This site on a PqqD family protein from Treponema pedis poses a mixed chemical problem. Its strands present backbone groups that need hydrogen-bond partners, alongside aromatic and aliphatic side chains, while the nearby helices carry acidic residues. A binder has to cover the nonpolar surface without leaving buried polar groups unpaired.

Target sequence: MNLKEYVLFRFEEKLNETCLIFDLKNYKCYTVGKDEYIILKGIQDNQPMKYLASMLKHSYENYTQSEIEHKIKTFIDELVNLDLIEV

Starting nanobody (VHH): QVQLVESGGGLVQAGASLRLSCAASGSLSISDAAMLGWYRQAPGKQRELVAAILIGLGRTNYADSVKGRFTISRDRAKNMVYLQMNSLKPEDTAVYYCNFIRAGRLSSEESWGQGTQVTVSS

In silico complex, binder last:
């Protein structure tokens, strides 16, 4: 899976750890949090789902690996619905 | 409620210049926008992007048909967005709309003005 070529994102540590996502095809902009930024960066770096879930464990301490992977898949489905990613 | 008001349109001859202004008021500040833009819509056509300031990226984008002729700018103190239009052509005839984009959690909130007519005669 790959982010669409018209999608850019930028993490703003100084802005309460907010990530901005830009859609340069439709001229839309979105915010997501630090966990979603980690997922986006991992997708850009071609990291496997298992690695992404391990990176999020401290945010989801009471969740299993499988539950965290499901949250990641749910976020990816949201990106598909917004036409921001190709799976 | 967000209010954007465009002004500065009119009837001009080909080759002339116009400067469009967009005043933002109410709860909307251009300092809070992720993107600022101008769009236009000619009769029977789809609304198209003319120019945009991508604030988070530090970039300005233009439609190919207006590159080198049009310039988007902003004045944060006056809460204004501008479109300087030079070397106008009959093909530039359209209603011009100011647009603000505020970014939310997986949502993109758009604010639009009511538009200003630009008519360029040959």
């Amino acid at each position: 899976m790959n982010l669409k070529e018209y999608v850019l994102f930028r993490f703003e540590e100084k802005l309460n750890e907010t990530c901005l996502i830009f859609d340069l095809k439709n001229y839309k902009c979105y915010t997501v949090g630090k966990d979603e930024y980690i997922i986006l960066k991992g997708i850009q770096d071609n990291q496997p789902m298992k690695y992404l879930a391990s990176m999020l464990k401290h945010s989801y301490e009471n969740y299993t690996q499988s539950e965290i992977e499901h949250k990641i898949k749910t976020f990816i489905d949201e990106l598909v619905n917004l036409d921001l990613i190709e799976v | 409620q967000v209010q954007l008001v465009e002004s500065g349109g009119g009837l001009v001859q080909a080759g002339a210049s116009l400067r469009l202004s967009c005043a933002a008021s109410g709860s909307l500040s251009i300092s809070d926008a992720a993107m600022l833009g101008w769009y236009r819509q000619a009769p029977g056509k789809q609304r198209e992007l003319v120019a945009a300031i991508l604030i988070g990226l530090g970039r300005t984008n233009y439609a190919d048909s207006v590159k080198g002729r049009f310039t988007i700018s902003r004045d944060r103190a006056k809460n204004m967005v501008y479109l300087q239009m030079n070397s106008l052509k009959p093909e530039d005839t359209a209603v011009y709309y100011c647009n603000f984009i505020r970014a939310g959690r997986l949502s993109s909130e758009e604010s639009w003005g009511q538009g200003t007519q630009v008519t360029v005669s040959s």

Every structure and outcome here is computed, and none is measured. Numbering runs sequentially along each chain rather than by an antibody scheme. Each round mutates the template, meaning the best nanobody so far.

## Round 1: G104→R

G104, in CDR3, hydrogen-bonds through its backbone to target T31. Against the target, the G104→R variant is predicted to perform better than the starting design, and it becomes the template. Arginine makes the same bonds, so the contacts do not explain the gain. Replacing a flexible glycine may steady the loop.

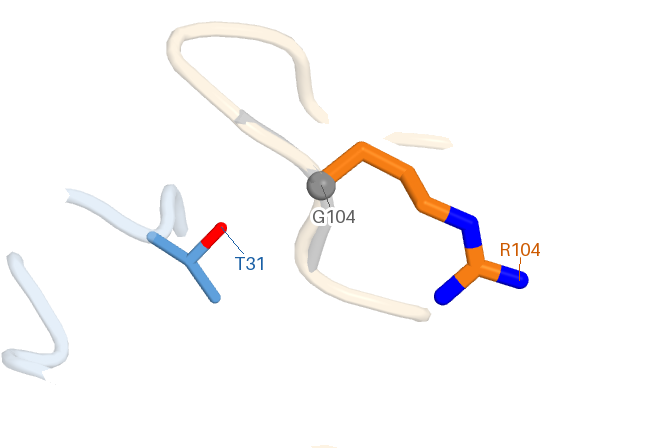
G104→R beside target T31, with the old side chain gray, the new one orange and target residues blue. These views use one predicted model apiece and draw its polar contacts as dashes; the description keeps to bonds found in a majority of the models.

## Round 2: R105→I

R105, in CDR3, forms a salt bridge with target E36 and a backbone hydrogen bond to target T31. The R105→I variant shows far poorer predicted binding. The backbone bond survives, but isoleucine offers the carboxylate no polar partner, which is the likely cost.

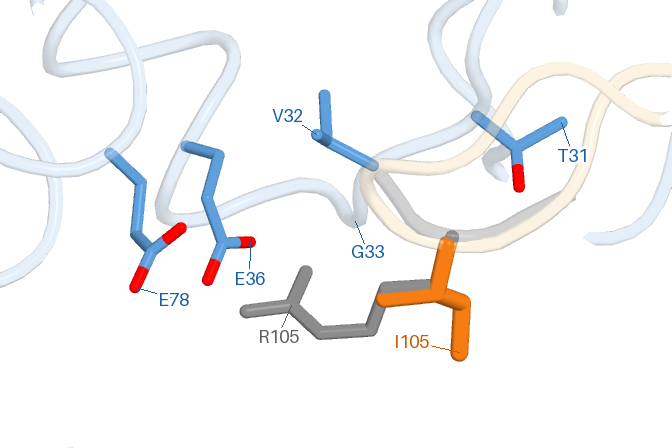
R105→I with target T31, V32, G33, E36 and E78.

## Round 3: L106→I

L106, in CDR3, pairs backbones with target T31 and rests against target V32, E78 and L82. The L106→I variant's modelled affinity, compared with the template's, is far lower. Of those partners only E78 remains, and binder R104 loses a bond to T31. Gains elsewhere, including a salt bridge from R105 to target E78, do not compensate. Branching next to the backbone probably disturbs both pairing and packing.

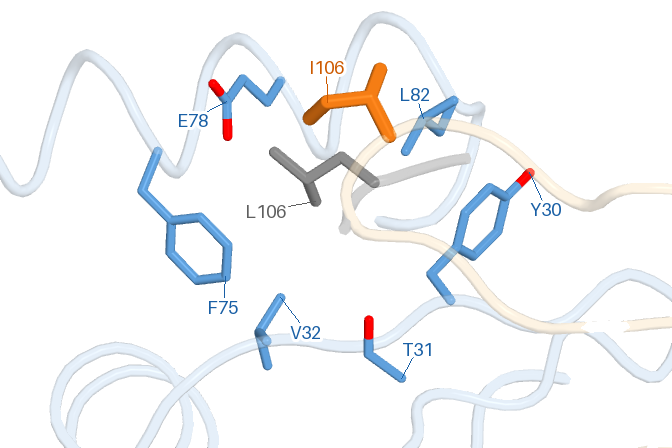
L106→I among target Y30, T31, V32, F75, E78 and L82.

## Round 4: R104→K

R104 holds target T31 through its backbone. Predicted affinity after R104→K stands about level with that of the template, which keeps arginine. Lysine preserves the same bonds, suggesting that the guanidinium group is dispensable.

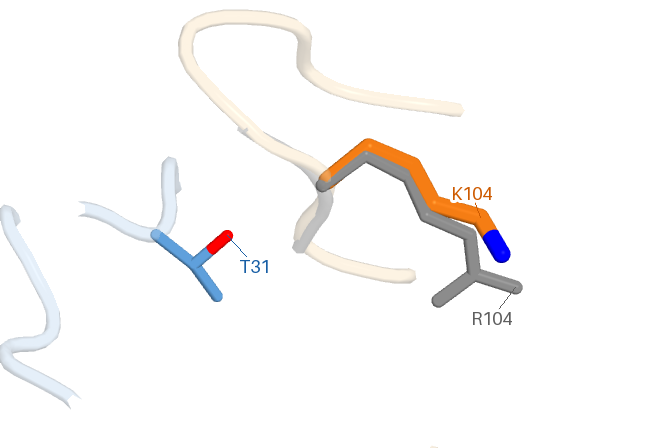
R104→K beside target T31.

## Round 5: L54→Y + S107→G

L54, in CDR2, lies against target Y27, while S107, in CDR3, grazes target C29 and Y30. All told, the double variant is predicted to bind far more weakly. It cannot be placed reliably on the target, so its contacts are unknown. Tyrosine could crowd the interface or glycine could loosen the loop, and this round cannot separate the two.

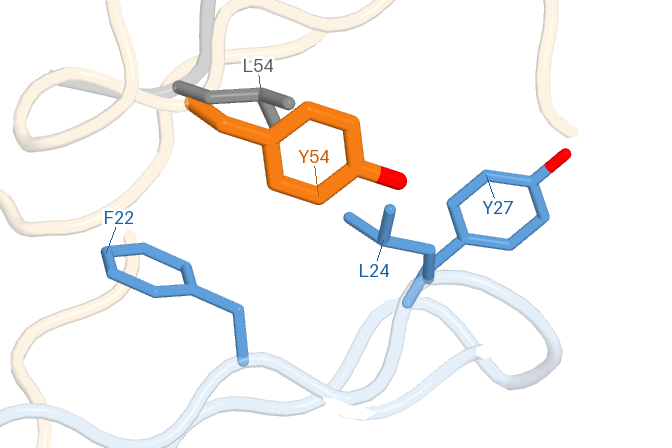
L54→Y with target F22, L24 and Y27.

## Round 6: M35→L

M35, in CDR1, contacts the rings of target F22 and Y27. Against the target, M35→L is predicted to perform on par with the template, and it is not kept. Leucine meets both rings and also target K28 and C29. It appears to be an equivalent hydrophobic filler despite its wider contacts.

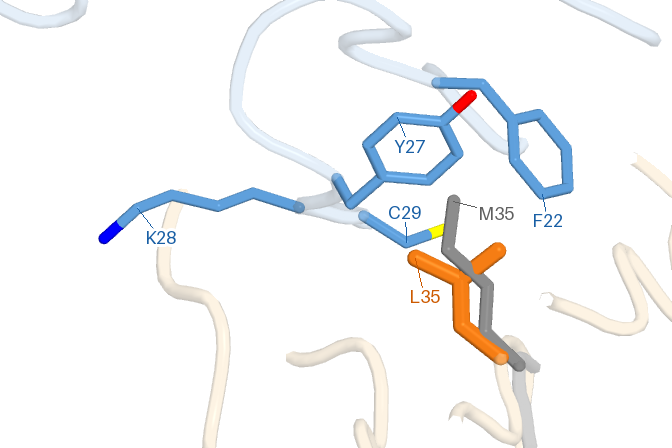
M35→L against target F22, Y27, K28 and C29.

## Round 7: G56→E + R105→Q

The backbone of G56, in CDR2, hydrogen-bonds to target R10, and R105 pairs with target E36. The double variant shows poorer computed binding. E56 keeps its backbone bond and reaches target L20, but brings a negative charge near target E12. Q105 loses the salt bridge, while binder L54 and L106 lose target Y27 and L82, respectively. Repulsion and the missing ion pair may both contribute.

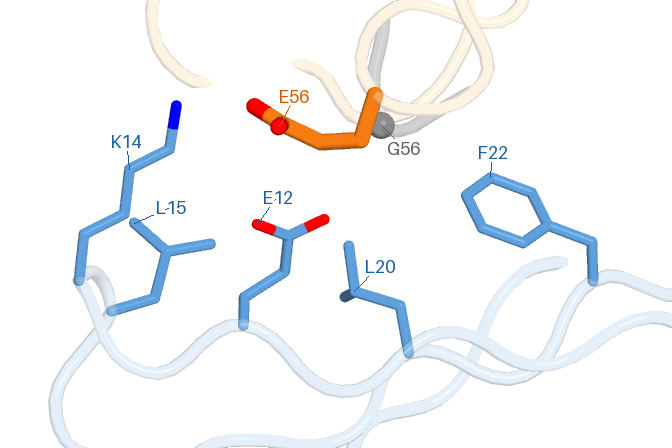
G56→E near target E12, K14, L15, L20 and F22.

## Round 8: A34→R + A103→V

A34, in CDR1, touches target C29, and A103, in CDR3, sits against target C29 and Y30. Compared with the template's, this variant's expected affinity is far lower. R34 contacts target L20 instead, and V103 adds target T31. Binder residues 104 and 105 each lose a hydrogen bond to T31, and S108 leaves target Y30. Extra bulk at either position may displace CDR3.

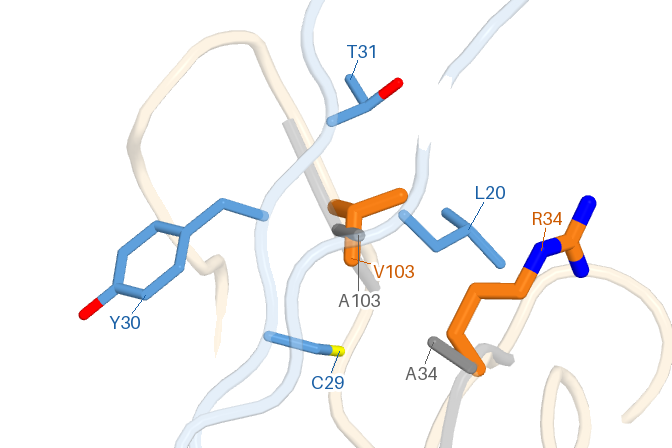
A34→R + A103→V with target L20, C29, Y30 and T31.

## Round 9: I101→V + E110→D

Both CDR3 residues are peripheral: I101 brushes target Y27 and C29, and E110 just reaches target K28. Computed affinity after I101→V + E110→D stands roughly level with that of the template, which is retained. Valine keeps the light contacts, and aspartate makes no lasting one. The link to K28 probably contributes little.

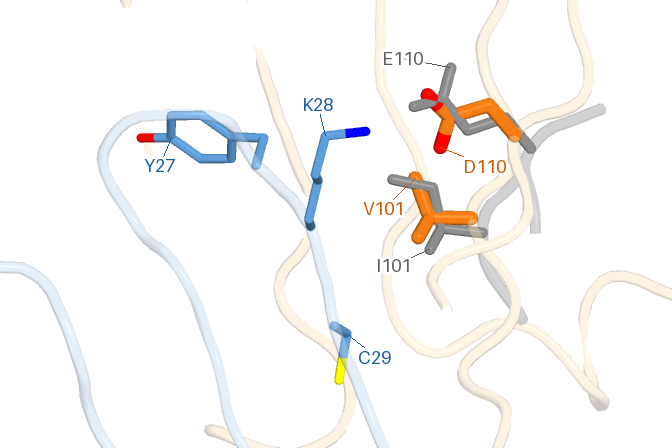
I101→V + E110→D near target Y27, K28 and C29.

## Round 10: M35→I + I101→V

M35 lies on target F22 and Y27, and I101 skims target Y27 and C29. All told, this variant is predicted to bind more strongly, and both mutations enter the template. I35 keeps both rings and adds target K28, which V101 also brushes, while L106 loses target L82.

Isoleucine may fit the aromatic patch better, since valine brings no gain in round 9. However, neither mutation is tested alone, and leucine at 35 makes similar contacts without benefit, so the credit stays with the pair.

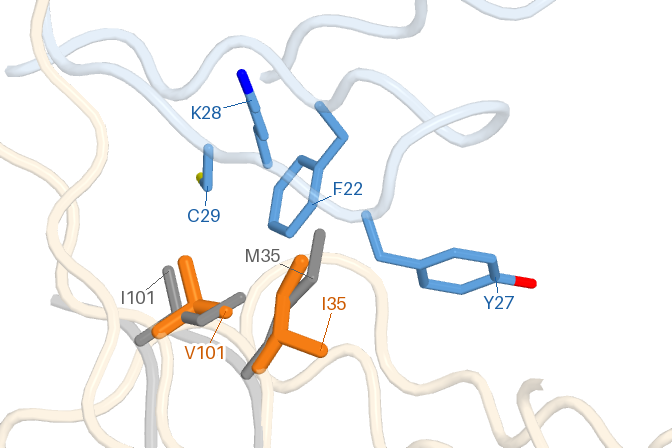
M35→I + I101→V against target F22, Y27, K28 and C29.

## Round 11: R104→K + R105→I

Both arginines bond to target T31 through their backbones, and R105 also pairs with target E36. Against the target, the double variant is predicted to perform far worse than the template. The backbone bonds persist and L54 gains target F22, but the salt bridge disappears. The single mutations in rounds 2 and 4 point to I105 as the cause.

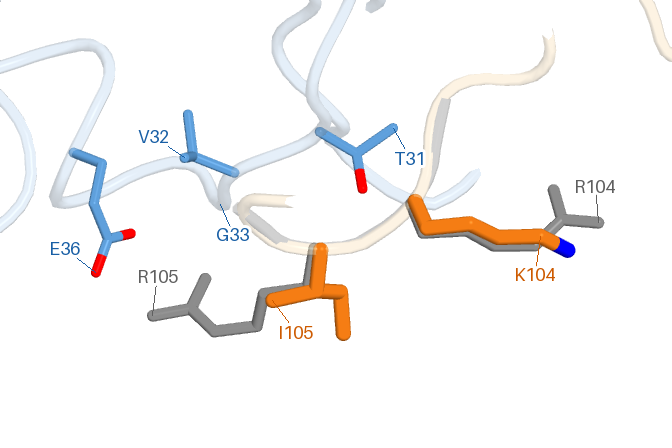
R104→K + R105→I with target T31, V32, G33 and E36.

## Round 12: G56→A

In this template, G56 makes only glancing contact with target R10, E12, L20 and F22. The G56→A variant shows essentially unchanged predicted binding, and glycine stays. Alanine makes a backbone hydrogen bond to R10 and leans on F22, so there seems to be room for a methyl group but little reward.

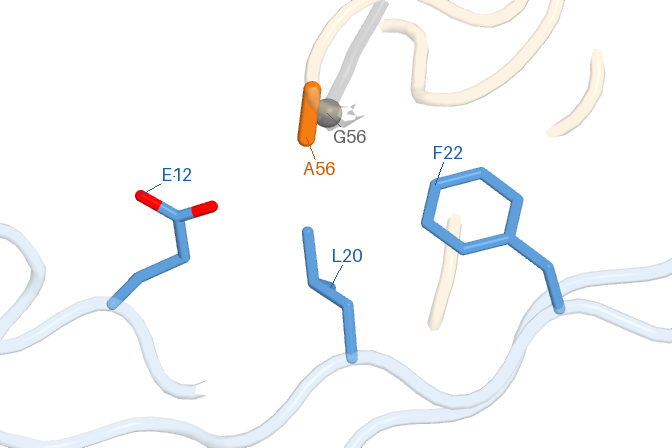
G56→A near target E12, L20 and F22.

## Round 13: R105→Y

R105 still has its salt bridge to target E36 and its backbone bond to target T31. The R105→Y variant's modelled affinity, compared with the template's, is higher, and tyrosine is carried forward. It keeps the backbone bond, hydrogen-bonds to E36 and lies against target V32. A positive charge thus appears unnecessary when a hydroxyl can satisfy the carboxylate and a ring adds nonpolar contact.

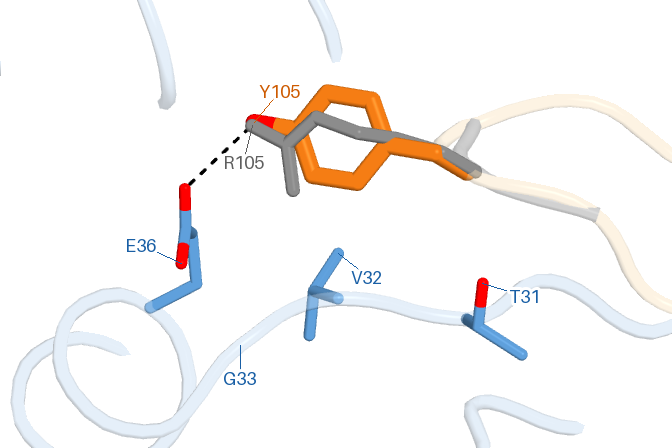
R105→Y with target T31, V32, G33 and E36.

## Round 14: R104→H

R104 continues to meet target T31 through its backbone. Expected affinity after R104→H stands about level with the template's, and arginine remains. Histidine keeps the same bonds. Its similarity in outcome to arginine and lysine fits the idea that backbone shape matters more here than side-chain identity.

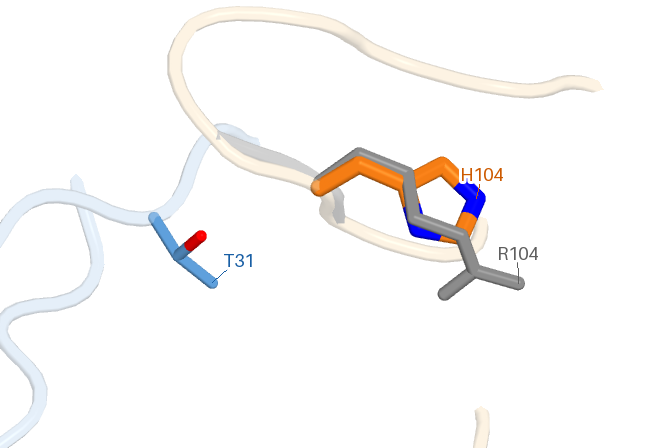
R104→H beside target T31.

## Round 15: A103→F

The methyl group of A103 nestles against target C29 and Y30. All told, the A103→F variant is predicted to bind far more weakly. Phenylalanine adds target L20, F22 and T31, but binder I35 loses target F22 and C29, and L54 loses target L24. The ring probably acts as a wedge, making its own contacts at its neighbours' expense.

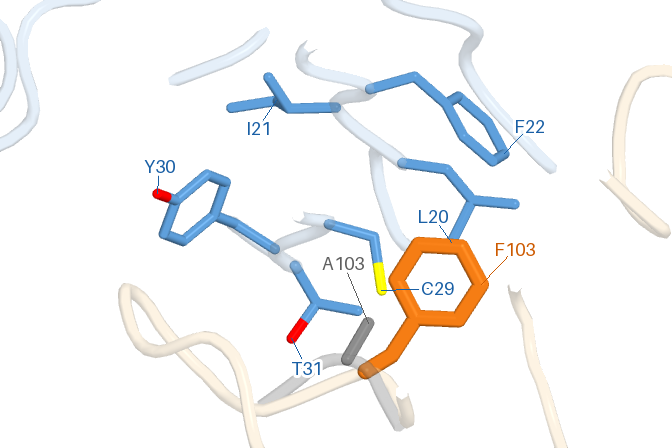
A103→F among target L20, I21, F22, C29, Y30 and T31.

## Round 16: E110→S

E110 has only a marginal contact with target K28. Against the target, E110→S is predicted to perform on par with the template, and it is not adopted. Serine finds no steady partner, again suggesting that this position adds little.

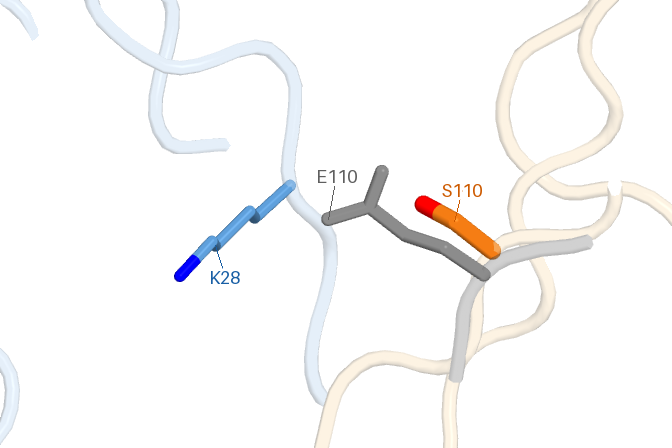
E110→S near target K28.

## Round 17: L54→I

L54 rests on target L24 and Y27. The L54→I variant shows much the same computed binding, so leucine stays. Isoleucine trades Y27 for target F22, binder L57 gains target L24, and I35 loses target F22 and C29. Hydrophobic contact appears to be redistributed without net gain.

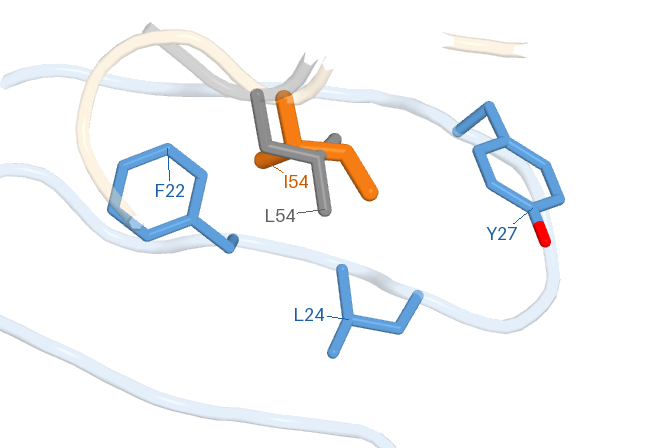
L54→I with target F22, L24 and Y27.

## The final design and what the target wants

The best design is the round 13 template, carrying M35→I + I101→V + G104→R + R105→Y. It is predicted to bind far better than the start, and its interface is modelled with confidence.

Final sequence: QVQLVESGGGLVQAGASLRLSCAASGSLSISDAAILGWYRQAPGKQRELVAAILIGLGRTNYADSVKGRFTISRDRAKNMVYLQMNSLKPEDTAVYYCNFVRARYLSSEESWGQGTQVTVSS

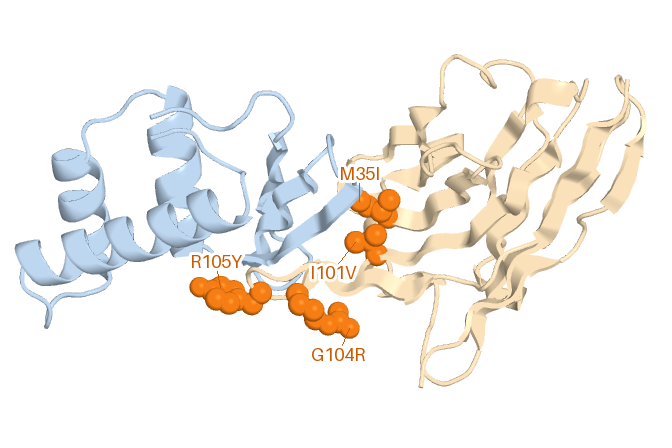
The final complex, with the target pale blue, the binder pale orange and the side chains that differ from the start as orange spheres.

The predictions favor a CDR3 that runs along the target strand, with binder residues 104 to 106 bonding through their backbones to target T31 and S108 bonding to the backbone of target C29. They favor a small alanine at 103 and arginine over glycine at 104, where lysine or histidine serves about equally. Position 105 does best with a long hydrogen-bond donor that reaches target E36, especially tyrosine, which also covers target V32. Leucine suits 106, against target V32 and E78.

The patch around target F22, L24 and Y27 suits medium aliphatic side chains at binder positions 35 and 54, with I35 favored in combination with V101. Binder L49, A52, L57 and N61 also contact this patch but are untested. Position 56 accepts glycine or alanine, and 110 tolerates the changes tried.

The predictions argue against a large ring at 103 and isoleucine at 105 or 106. Arginine at 34, tyrosine at 54, glutamate at 56, valine at 103, glutamine at 105 and glycine at 107 are suspect, though each is seen only in a paired mutation. Added contacts are not expected to help when they cost backbone pairing or neighbouring packing.